# Side-chain choices in a minibinder for LYRM7

Target, bovine complex III assembly factor LYRM7: MGQAAKVLQLFKTLHRTRQQVFKNDARALEAARKKINEEFKCNKTETSPKKIEELIKIGSDVELILRTSVIQGIHTDHNTLKLVPRKDLLIENVPYCDAPTQKQ

Starting binder, 72 residues: PERLELGGVEIPIPKSLTEAEKAIFIESGSLPIPYREVQRRVENGEDPEEIARFVAREALRRRRRLARLFAR

Predicted starting complex, target first:
């Protein structure tokens, strides 16, 4: 896969992940949209293959963090921060993890 | 806050955390916390203080990386 194709795929993936992760946080949605667009403009003018590969790695690390690690924290009445993960991060509410084998 | 709650399990927040680490737990909203790894450590019965410290350090690290790309 060519380097330009990797850049385009990362761009699309970052926007998809941004929308999923920040859908309840309009300020973060807009800030991330602007930042992703600006960063990829800079990548288009970069000609050094080594620098482009480094930027792809940074963007991929950020996407992984967003996809796997952004959850809601809610303060409760008892000086407790409740960690509430997104539905797609949860295992089904049974003792055994029941992962789909085909269409699930 | 004095505690985290994950899946009904309360985890005390150690007072020895740095101010930057404590700041992670002050905000409500979107937090960059490695939920599955934290859940795994809780299920394995790891030291609650070390779990809270891990959460704070990883969230701070992830927030710093996100700020470099997605300043808010």
């Amino acid at each position: 896969m060519g380097q330009a194709a990797k850049v385009l795929q990362l761009f699309k993936t970052l926007h998809r992940t941004r929308q999923q992760v920040f859908k309840n946080d309009a300020r973060a949605l807009e800030a991330a949209r602007k930042k992703i667009n600006e960063e990829f403009k800079c990548n288009k003018t970069e000609t050094s293959p080594k620098k482009i590969e480094e930027l792809i790695k940074i963007g991929s690390d950020v996407e992984l963090i967003l996809r796997t690690s952004v959850i809601q924290g809610i303060h409760t009445d008892h000086n407790t921060l409740k960690l509430v993960p997104r539905k797609d991060l949860l295992i089904e509410n049974v003792p055994y993890c029941d992962a789909p084998t085909q269409k699930q | 806050p004095e505690r985290l709650e994950l899946g009904g399990v309360e985890i005390p927040i150690p007072k020895s955390l740095t101010e930057a680490e404590k700041a992670i737990f002050i905000e409500s909203g979107s937090l960059p916390i490695p939920y599955r790894e934290v859940q795994r450590r809780v299920e394995n019965g790891e030291d609650p203080e070390e779990i809270a410290r891990f959460v704070a350090r990883e969230a701070l690290r992830r927030r710093r990386r996100l700020a470099r790309l997605f300043a808010r």

The binder starts with its strands paired against the target's strands around Ile71 and Leu81, and its third helix lying across target Ile36, Val62 and Ile65. All structures and binding outcomes here are computed predictions, not measurements.

Each variant is made from the baseline, the best design so far, and compared with it. Only a variant that improves on the baseline is carried forward. Below, residues belong to the binder unless marked as the target's.

## The loop at position 33 and the neighbouring helices

Does valine in place of Ile33, with lysine in place of Arg65, enhance binding?

Prediction: No, binding is about the same. The smaller valine keeps the loop's backbone hydrogen bond to target Ser69 and its contact with target Ile71, but no longer reaches target Leu83. In the third helix, lysine loses arginine's salt bridge to target Asp61. Neither lost contact appears essential.

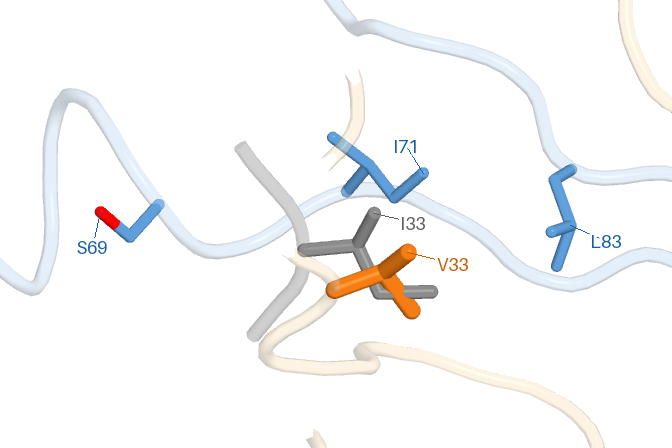
Valine (orange) in place of Ile33 (gray), with target Ser69, Ile71 and Leu83 in blue. Throughout, dashed lines are the polar contacts of just the one model drawn; the text follows the consensus of the predictions, so the two can differ.

Would a designer regret ordering valine in place of Ile33 with arginine in place of Gln39?

Prediction: No, binding improves, and both replacements enter the baseline. Gln39, in the second helix, had no steady partner, whereas the longer, positive arginine forms a salt bridge with target Glu92. Nearby Tyr35 and Arg36 pick up target Leu89. Valine behaves as before, so arginine is the likelier cause, though it is not tested alone.

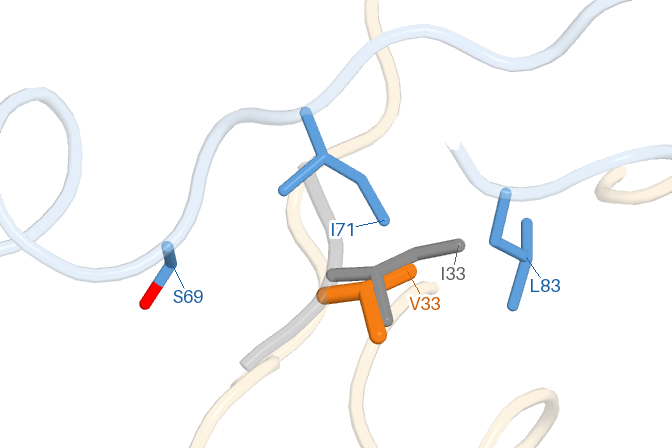
Valine in place of Ile33, beside target Ser69, Ile71 and Leu83.

What do methionine in place of Val33 and phenylalanine in place of Leu69 do to binding?

Prediction: They weaken it. Methionine reaches target Leu83, and the ring in the third helix trades target Ile58 for target Lys35, Ile36 and Glu39. However, Phe25 and Ile26 lose their backbone hydrogen bonds to target His75, suggesting that one of the larger side chains shifts the binder.

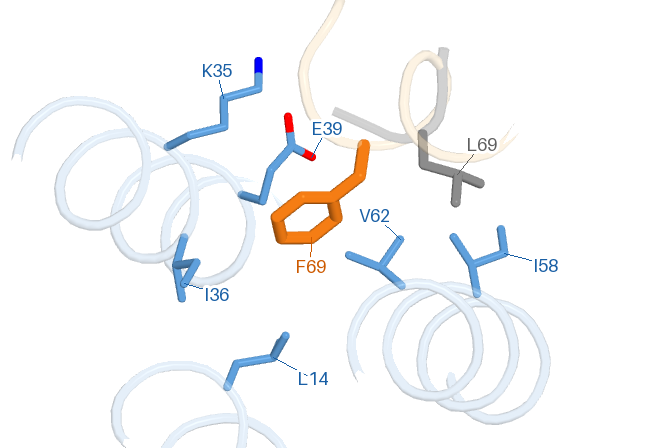
Phenylalanine in place of Leu69, among target Lys35, Ile36, Glu39, Ile58 and Val62.

What consequence do tyrosine in place of Glu5, leucine in place of Val33 and serine in place of Arg65 have?

Prediction: Binding becomes weaker. In the baseline, Glu5 pairs with the target strand beside target Lys82, Val33 meets target Ile71, and Arg65 rests on target Ile65. The variant cannot be placed reliably, so contacts cannot identify the harmful replacement.

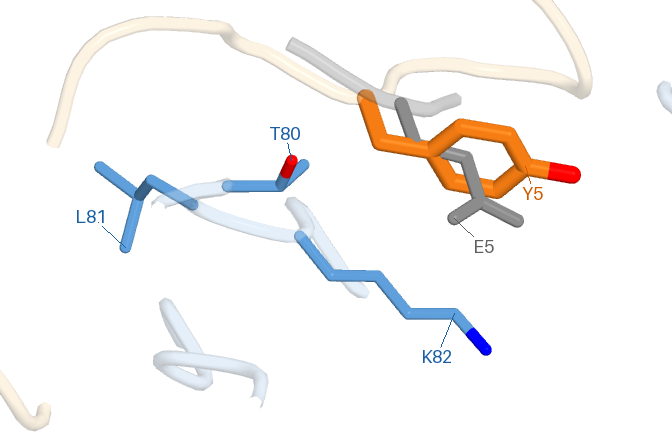
Tyrosine in place of Glu5, near target Thr80, Leu81 and Lys82.

True or false: leucine in place of Glu2, isoleucine in place of Leu31 and phenylalanine in place of Leu69 would boost affinity.

Prediction: True, affinity goes up, and this becomes the baseline. Positions 2 and 31 keep their backbone pairing, with isoleucine also touching target Gly73. Phe69 leaves target Ile58, keeps target Val62 and reaches target Ile36, Glu39 and Phe40. A broad ring plausibly fills this largely hydrophobic space between helices better than leucine.

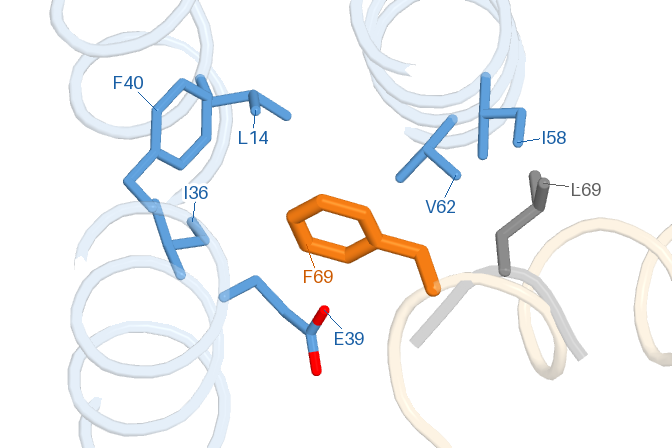
Phenylalanine in place of Leu69, among target Ile36, Glu39, Phe40 and Val62.

Would leucine in place of Ile26, methionine in place of Val33 and glutamine in place of Arg72 make the design bind any differently?

Prediction: Yes, more weakly. Position 26 loses its backbone hydrogen bond to target His75, and the terminal glutamine settles against target Leu55. Methionine again reaches target Leu83 while hydrogen bonds disappear elsewhere, here from Leu2 and Arg3 to target Asn79 and His78.

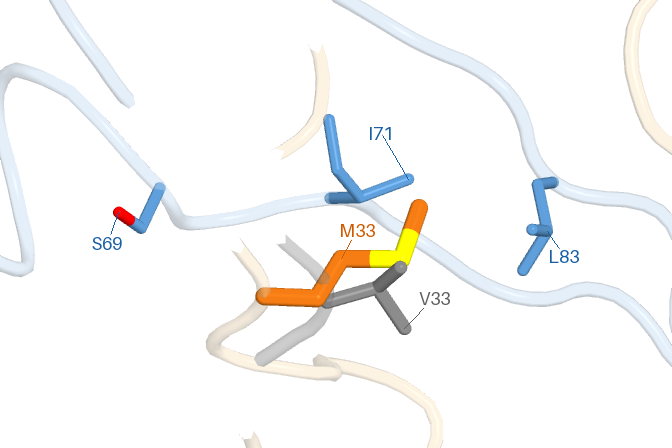
Methionine in place of Val33, beside target Ser69, Ile71 and Leu83.

## The paired strands and their surroundings

Does glutamate in place of Leu2, with leucine in place of Ile31, enhance binding?

Prediction: No, binding is essentially unaltered. Backbone bonds to target Asn79 and Ile71 survive both reversions. This leaves Phe69 as the likely source of the earlier gain, and implicates methionine in the weaker variant that introduced Met33 and Phe69 together.

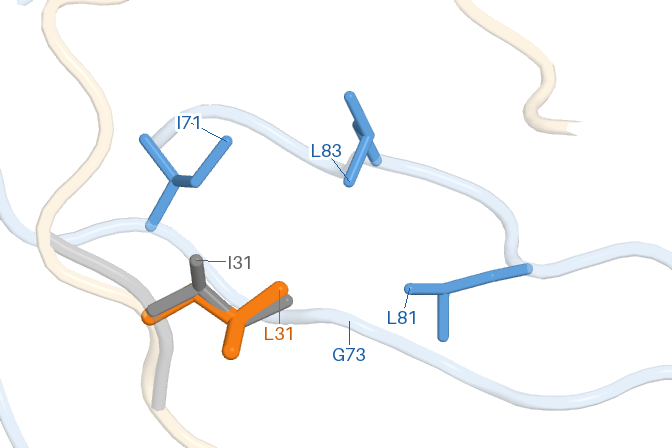
Leucine in place of Ile31, near target Ile71, Gly73, Leu81 and Leu83.

Would leucine in place of Glu5, arginine in place of Gly29 and methionine in place of Arg39 be an order to regret?

Prediction: Probably; binding gets far worse. Leu5 preserves the strand contacts, and Met39 gives up only a glancing contact with target Leu90. Arg29 still pairs with target Gly73 but brings a positive charge close to target Arg27. Repulsion is a plausible cause, although the replacements are not separated.

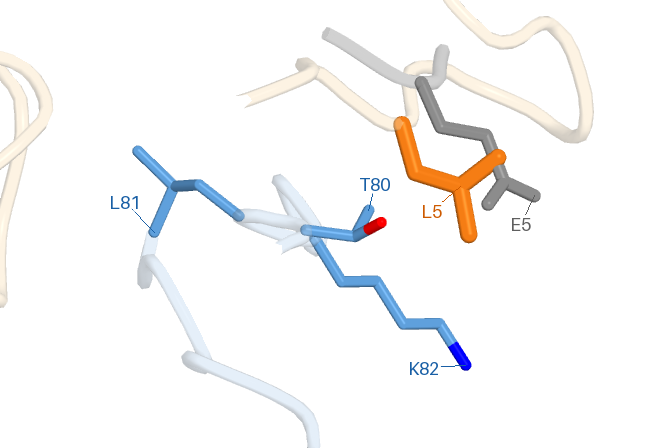
Leucine in place of Glu5, near target Thr80, Leu81 and Lys82.

What do alanine in place of Lys15, arginine in place of Glu27 and proline in place of Ser30 do to binding?

Prediction: They strengthen it greatly, and all join the baseline. Position 15 has no steady target contact, and loop position 27 only grazes the target before and after. Position 30 exchanges hydrogen bonds with target Asp25 and Gln72 for packing against target Phe22. Proline may help by offering a nonpolar ring and a stiffer backbone, though the charge changes could also contribute.

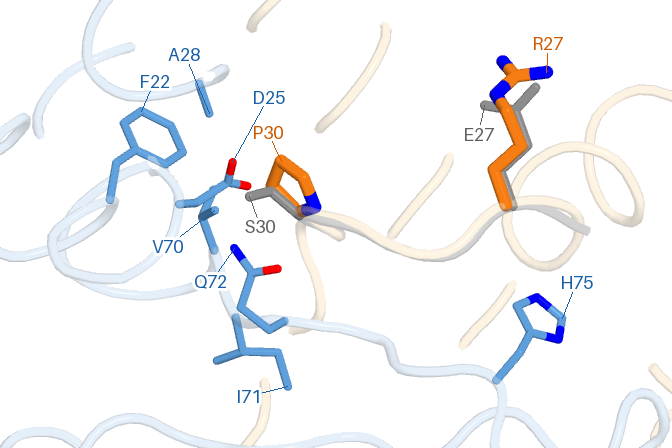
Proline in place of Ser30 and arginine in place of Glu27, with target Phe22, Asp25, Gln72 and His75.

What follows from isoleucine in place of Phe25, histidine in place of Arg39 and tyrosine in place of Arg40?

Prediction: Binding becomes much weaker. Phe25, in the first helix, lay against target Leu81 and hydrogen-bonded through its backbone to target His75; the shorter, branched isoleucine only brushes them. Positions 39 and 40 had little or no contact to lose, making the missing ring the main suspect.

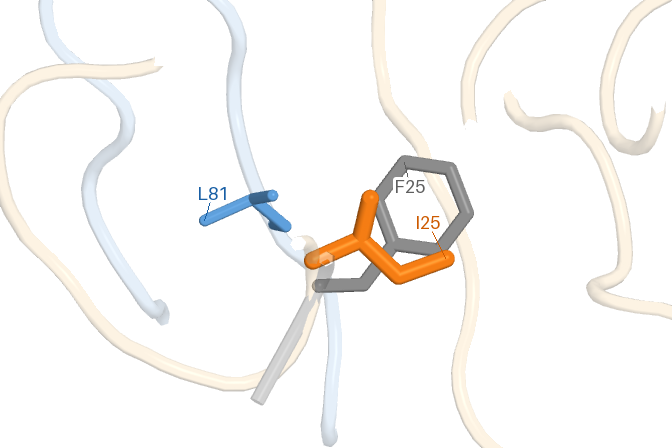
Isoleucine in place of Phe25, beside target Leu81.

## The helical face and the strand edges

True or false: alanine in place of Arg40 and tyrosine in place of Leu66 would raise affinity.

Prediction: False; affinity falls sharply. Arg40 had no steady partner, while Leu66 nestled against target Val62, Ile65 and Leu66. Tyrosine may be too bulky and polar for that patch, but the variant yields no dependable structure to confirm this.

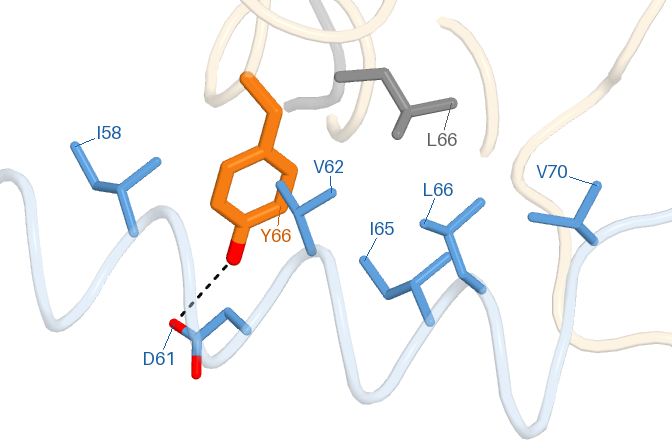
Tyrosine in place of Leu66, facing target Val62, Ile65 and Leu66.

Would tyrosine in place of Gly29, tryptophan in place of Glu37 and histidine in place of Phe69 make the design bind differently?

Prediction: Yes, far more weakly. The bound arrangement is uncertain, so only the old contacts offer clues. Tyrosine could crowd the pairing with target Gly73, and histidine is more polar than the ring that met target Ile36, Phe40 and Val62. Glu37 had no lasting contact.

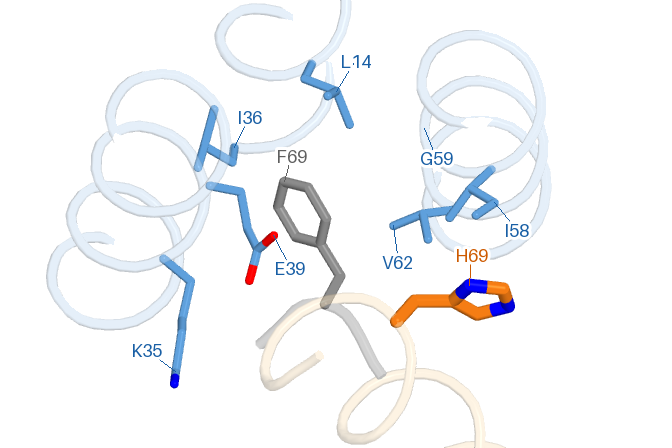
Histidine in place of Phe69, with target Ile36, Glu39, Gly59 and Val62.

Do lysine in place of Arg3, isoleucine in place of Leu4 and methionine in place of Val33 enhance binding?

Prediction: No, they probably reduce it. Lysine keeps the first strand's backbone bonds, and Ile4 and Met33 both gain contact with target Leu83. The contacts do not explain a decline, but methionine at 33 once more adds packing in a variant that fails to improve.

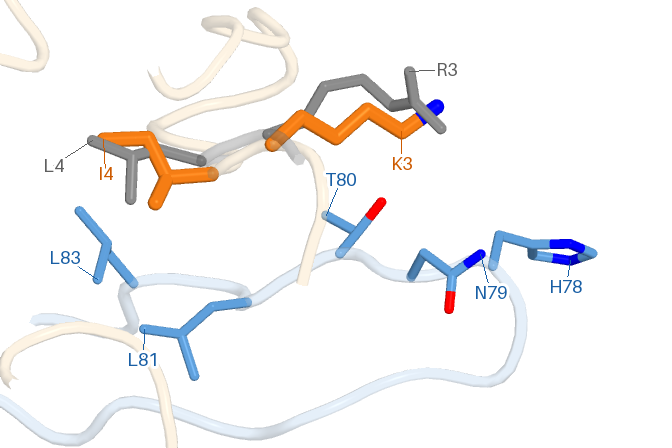
Lysine in place of Arg3 and isoleucine in place of Leu4, along target Asn79, Thr80, Leu81 and Leu83.

Would a designer regret histidine in place of Leu2, glutamine in place of Glu5 and leucine in place of Ile31?

Prediction: Not really; binding is about unchanged. Histidine adds a hydrogen bond to target Asn79, and Leu31 loses touch with target Leu81. Each position retains its backbone pairing, which seems to matter more than these side-chain differences.

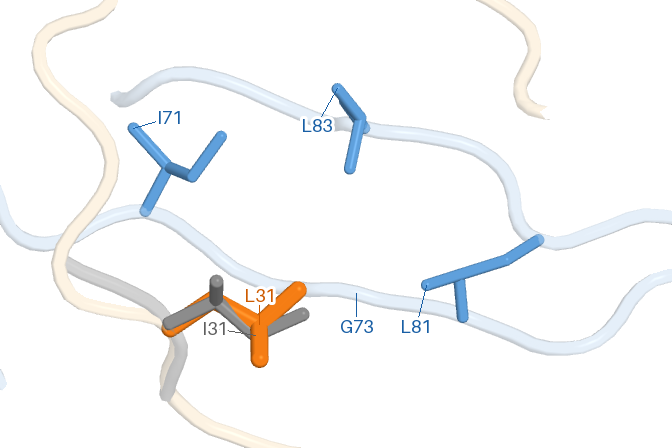
Leucine in place of Ile31, beside target Ile71, Gly73 and Leu81.

What do glutamine in place of Arg27, tyrosine in place of Arg68 and tyrosine in place of Phe69 do to binding?

Prediction: They weaken it greatly. Position 27 still just skims the target, but Tyr68 loses arginine's contact with target Ile58. Tyr69 withdraws from target Ile36, Glu39, Phe40 and Gly59 to lie on target Ile58 and Val62. The cost of burying its hydroxyl may displace the ring, though position 68 could share the blame.

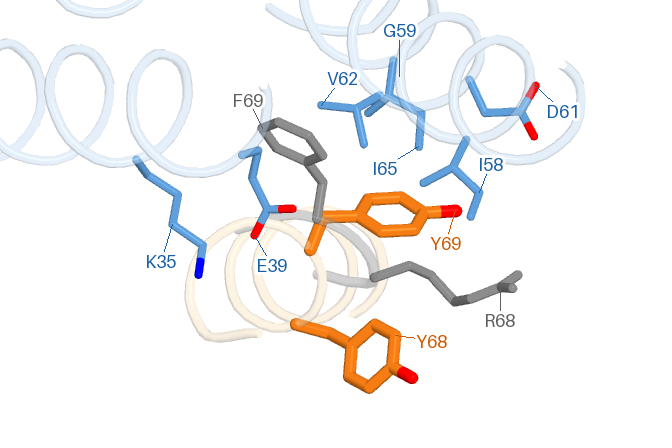
Tyrosines in place of Phe69 and Arg68, near target Glu39, Ile58, Gly59 and Val62.

What consequence do glutamate in place of Arg27, serine in place of Pro30 and leucine in place of Ile31 have?

Prediction: Binding becomes much weaker. Serine touches target Phe22 and hydrogen-bonds to target Val21 and Asp25, yet the third helix loses contacts with target Asp61, Val62 and Ile65. Since Leu31 is tolerated elsewhere and Ala15 remains, the earlier large gain probably rests on Pro30, Arg27 or both.

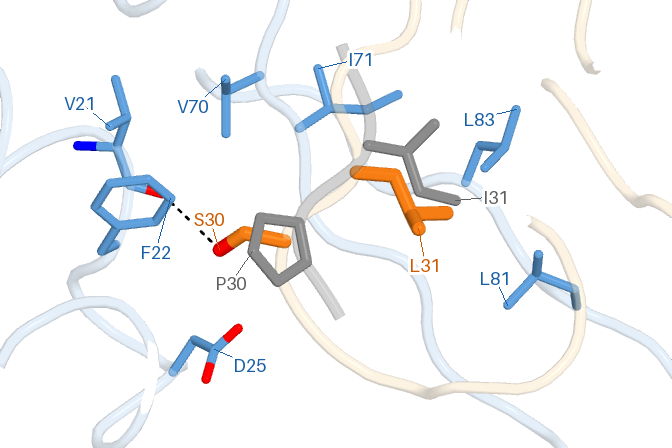
Leucine in place of Ile31 and serine in place of Pro30, with target Val21, Phe22, Asp25 and Ile71.

True or false: tryptophan in place of Arg62 and valine in place of Phe70 would boost affinity.

Prediction: False; affinity drops steeply. Arg62 lay on target Ile65 and hydrogen-bonded to target Ser69, while Phe70 covered target Lys35, Val62 and Leu66. No trustworthy arrangement emerges for the variant. Tryptophan may crowd the helix, or valine may leave a gap.

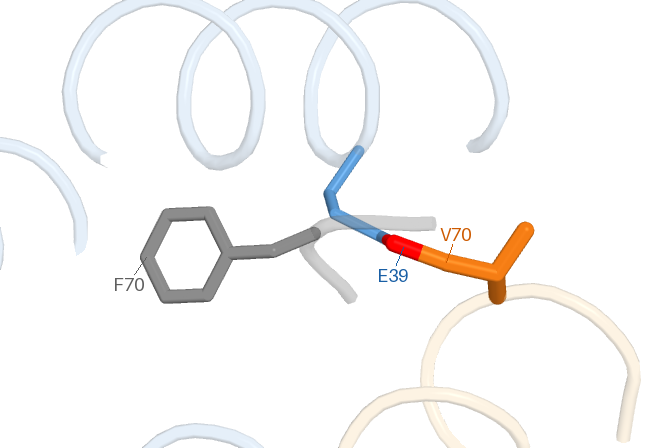
Valine in place of Phe70 near target Glu39, with the old binder laid onto the new pose.

Would leucine in place of Ile31, glutamine in place of Glu37 and leucine in place of Arg62 make the design bind differently?

Prediction: No, essentially no differently. Leu31 keeps its backbone pairing, and position 37 still has no steady partner. Leu62 retains contact with target Ile65 without the hydrogen bond to target Ser69. That bond looks dispensable, so the preceding decline more likely reflects tryptophan's bulk or the loss of Phe70.

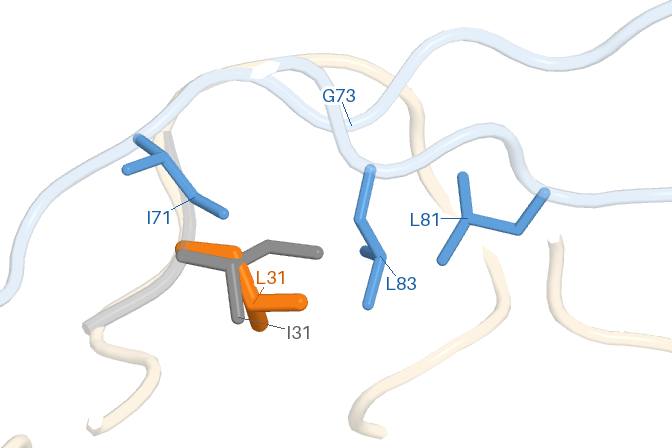
Leucine in place of Ile31, with target Ile71, Gly73, Leu81 and Leu83.

## The whole interface

The best design carries Leu2, Ala15, Arg27, Pro30, Ile31, Val33, Arg39 and Phe69, and is predicted to bind far better than the starting binder.

Its sequence: PLRLELGGVEIPIPASLTEAEKAIFIRSGPIPVPYREVRRRVENGEDPEEIARFVAREALRRRRRLARFFAR

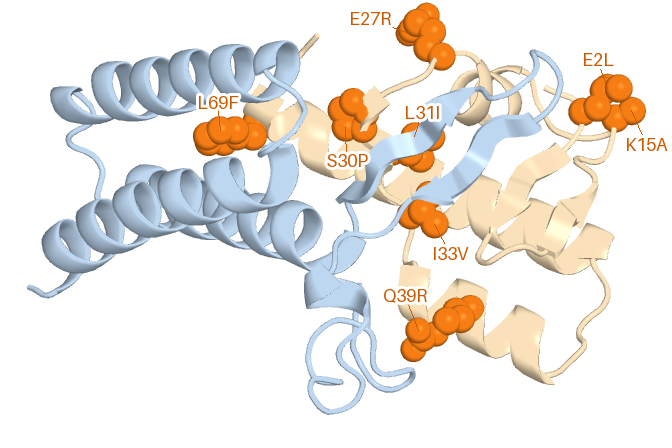
The final complex, with the target pale blue, the binder pale orange and side chains that differ from the start as orange spheres.

Along the strands, the predictions favor backbone pairing from positions 2, 3 and 5 to target Asn79, Leu81 and Leu83, and from positions 29, 31 and 33 to target Gly73, Ile71 and Ser69. They favor glycine at 29, proline against target Phe22 together with Arg27, and a compact branched residue at 33. Position 2 accepts varied chemistry, and 31 takes leucine or isoleucine. Phe25 over target Leu81 seems worth keeping, as does Arg39, although its salt bridge does not persist.

On the helical face, the predictions favor hydrophobic Leu66, Phe69 and Phe70 around target Val62, with the clearest evidence for Phe69. Either arginine or leucine serves at 62. They discourage methionine at 33, large residues at 29, tyrosine at 66 and polar rings at 69, although most of these warnings come from replacements made in combination.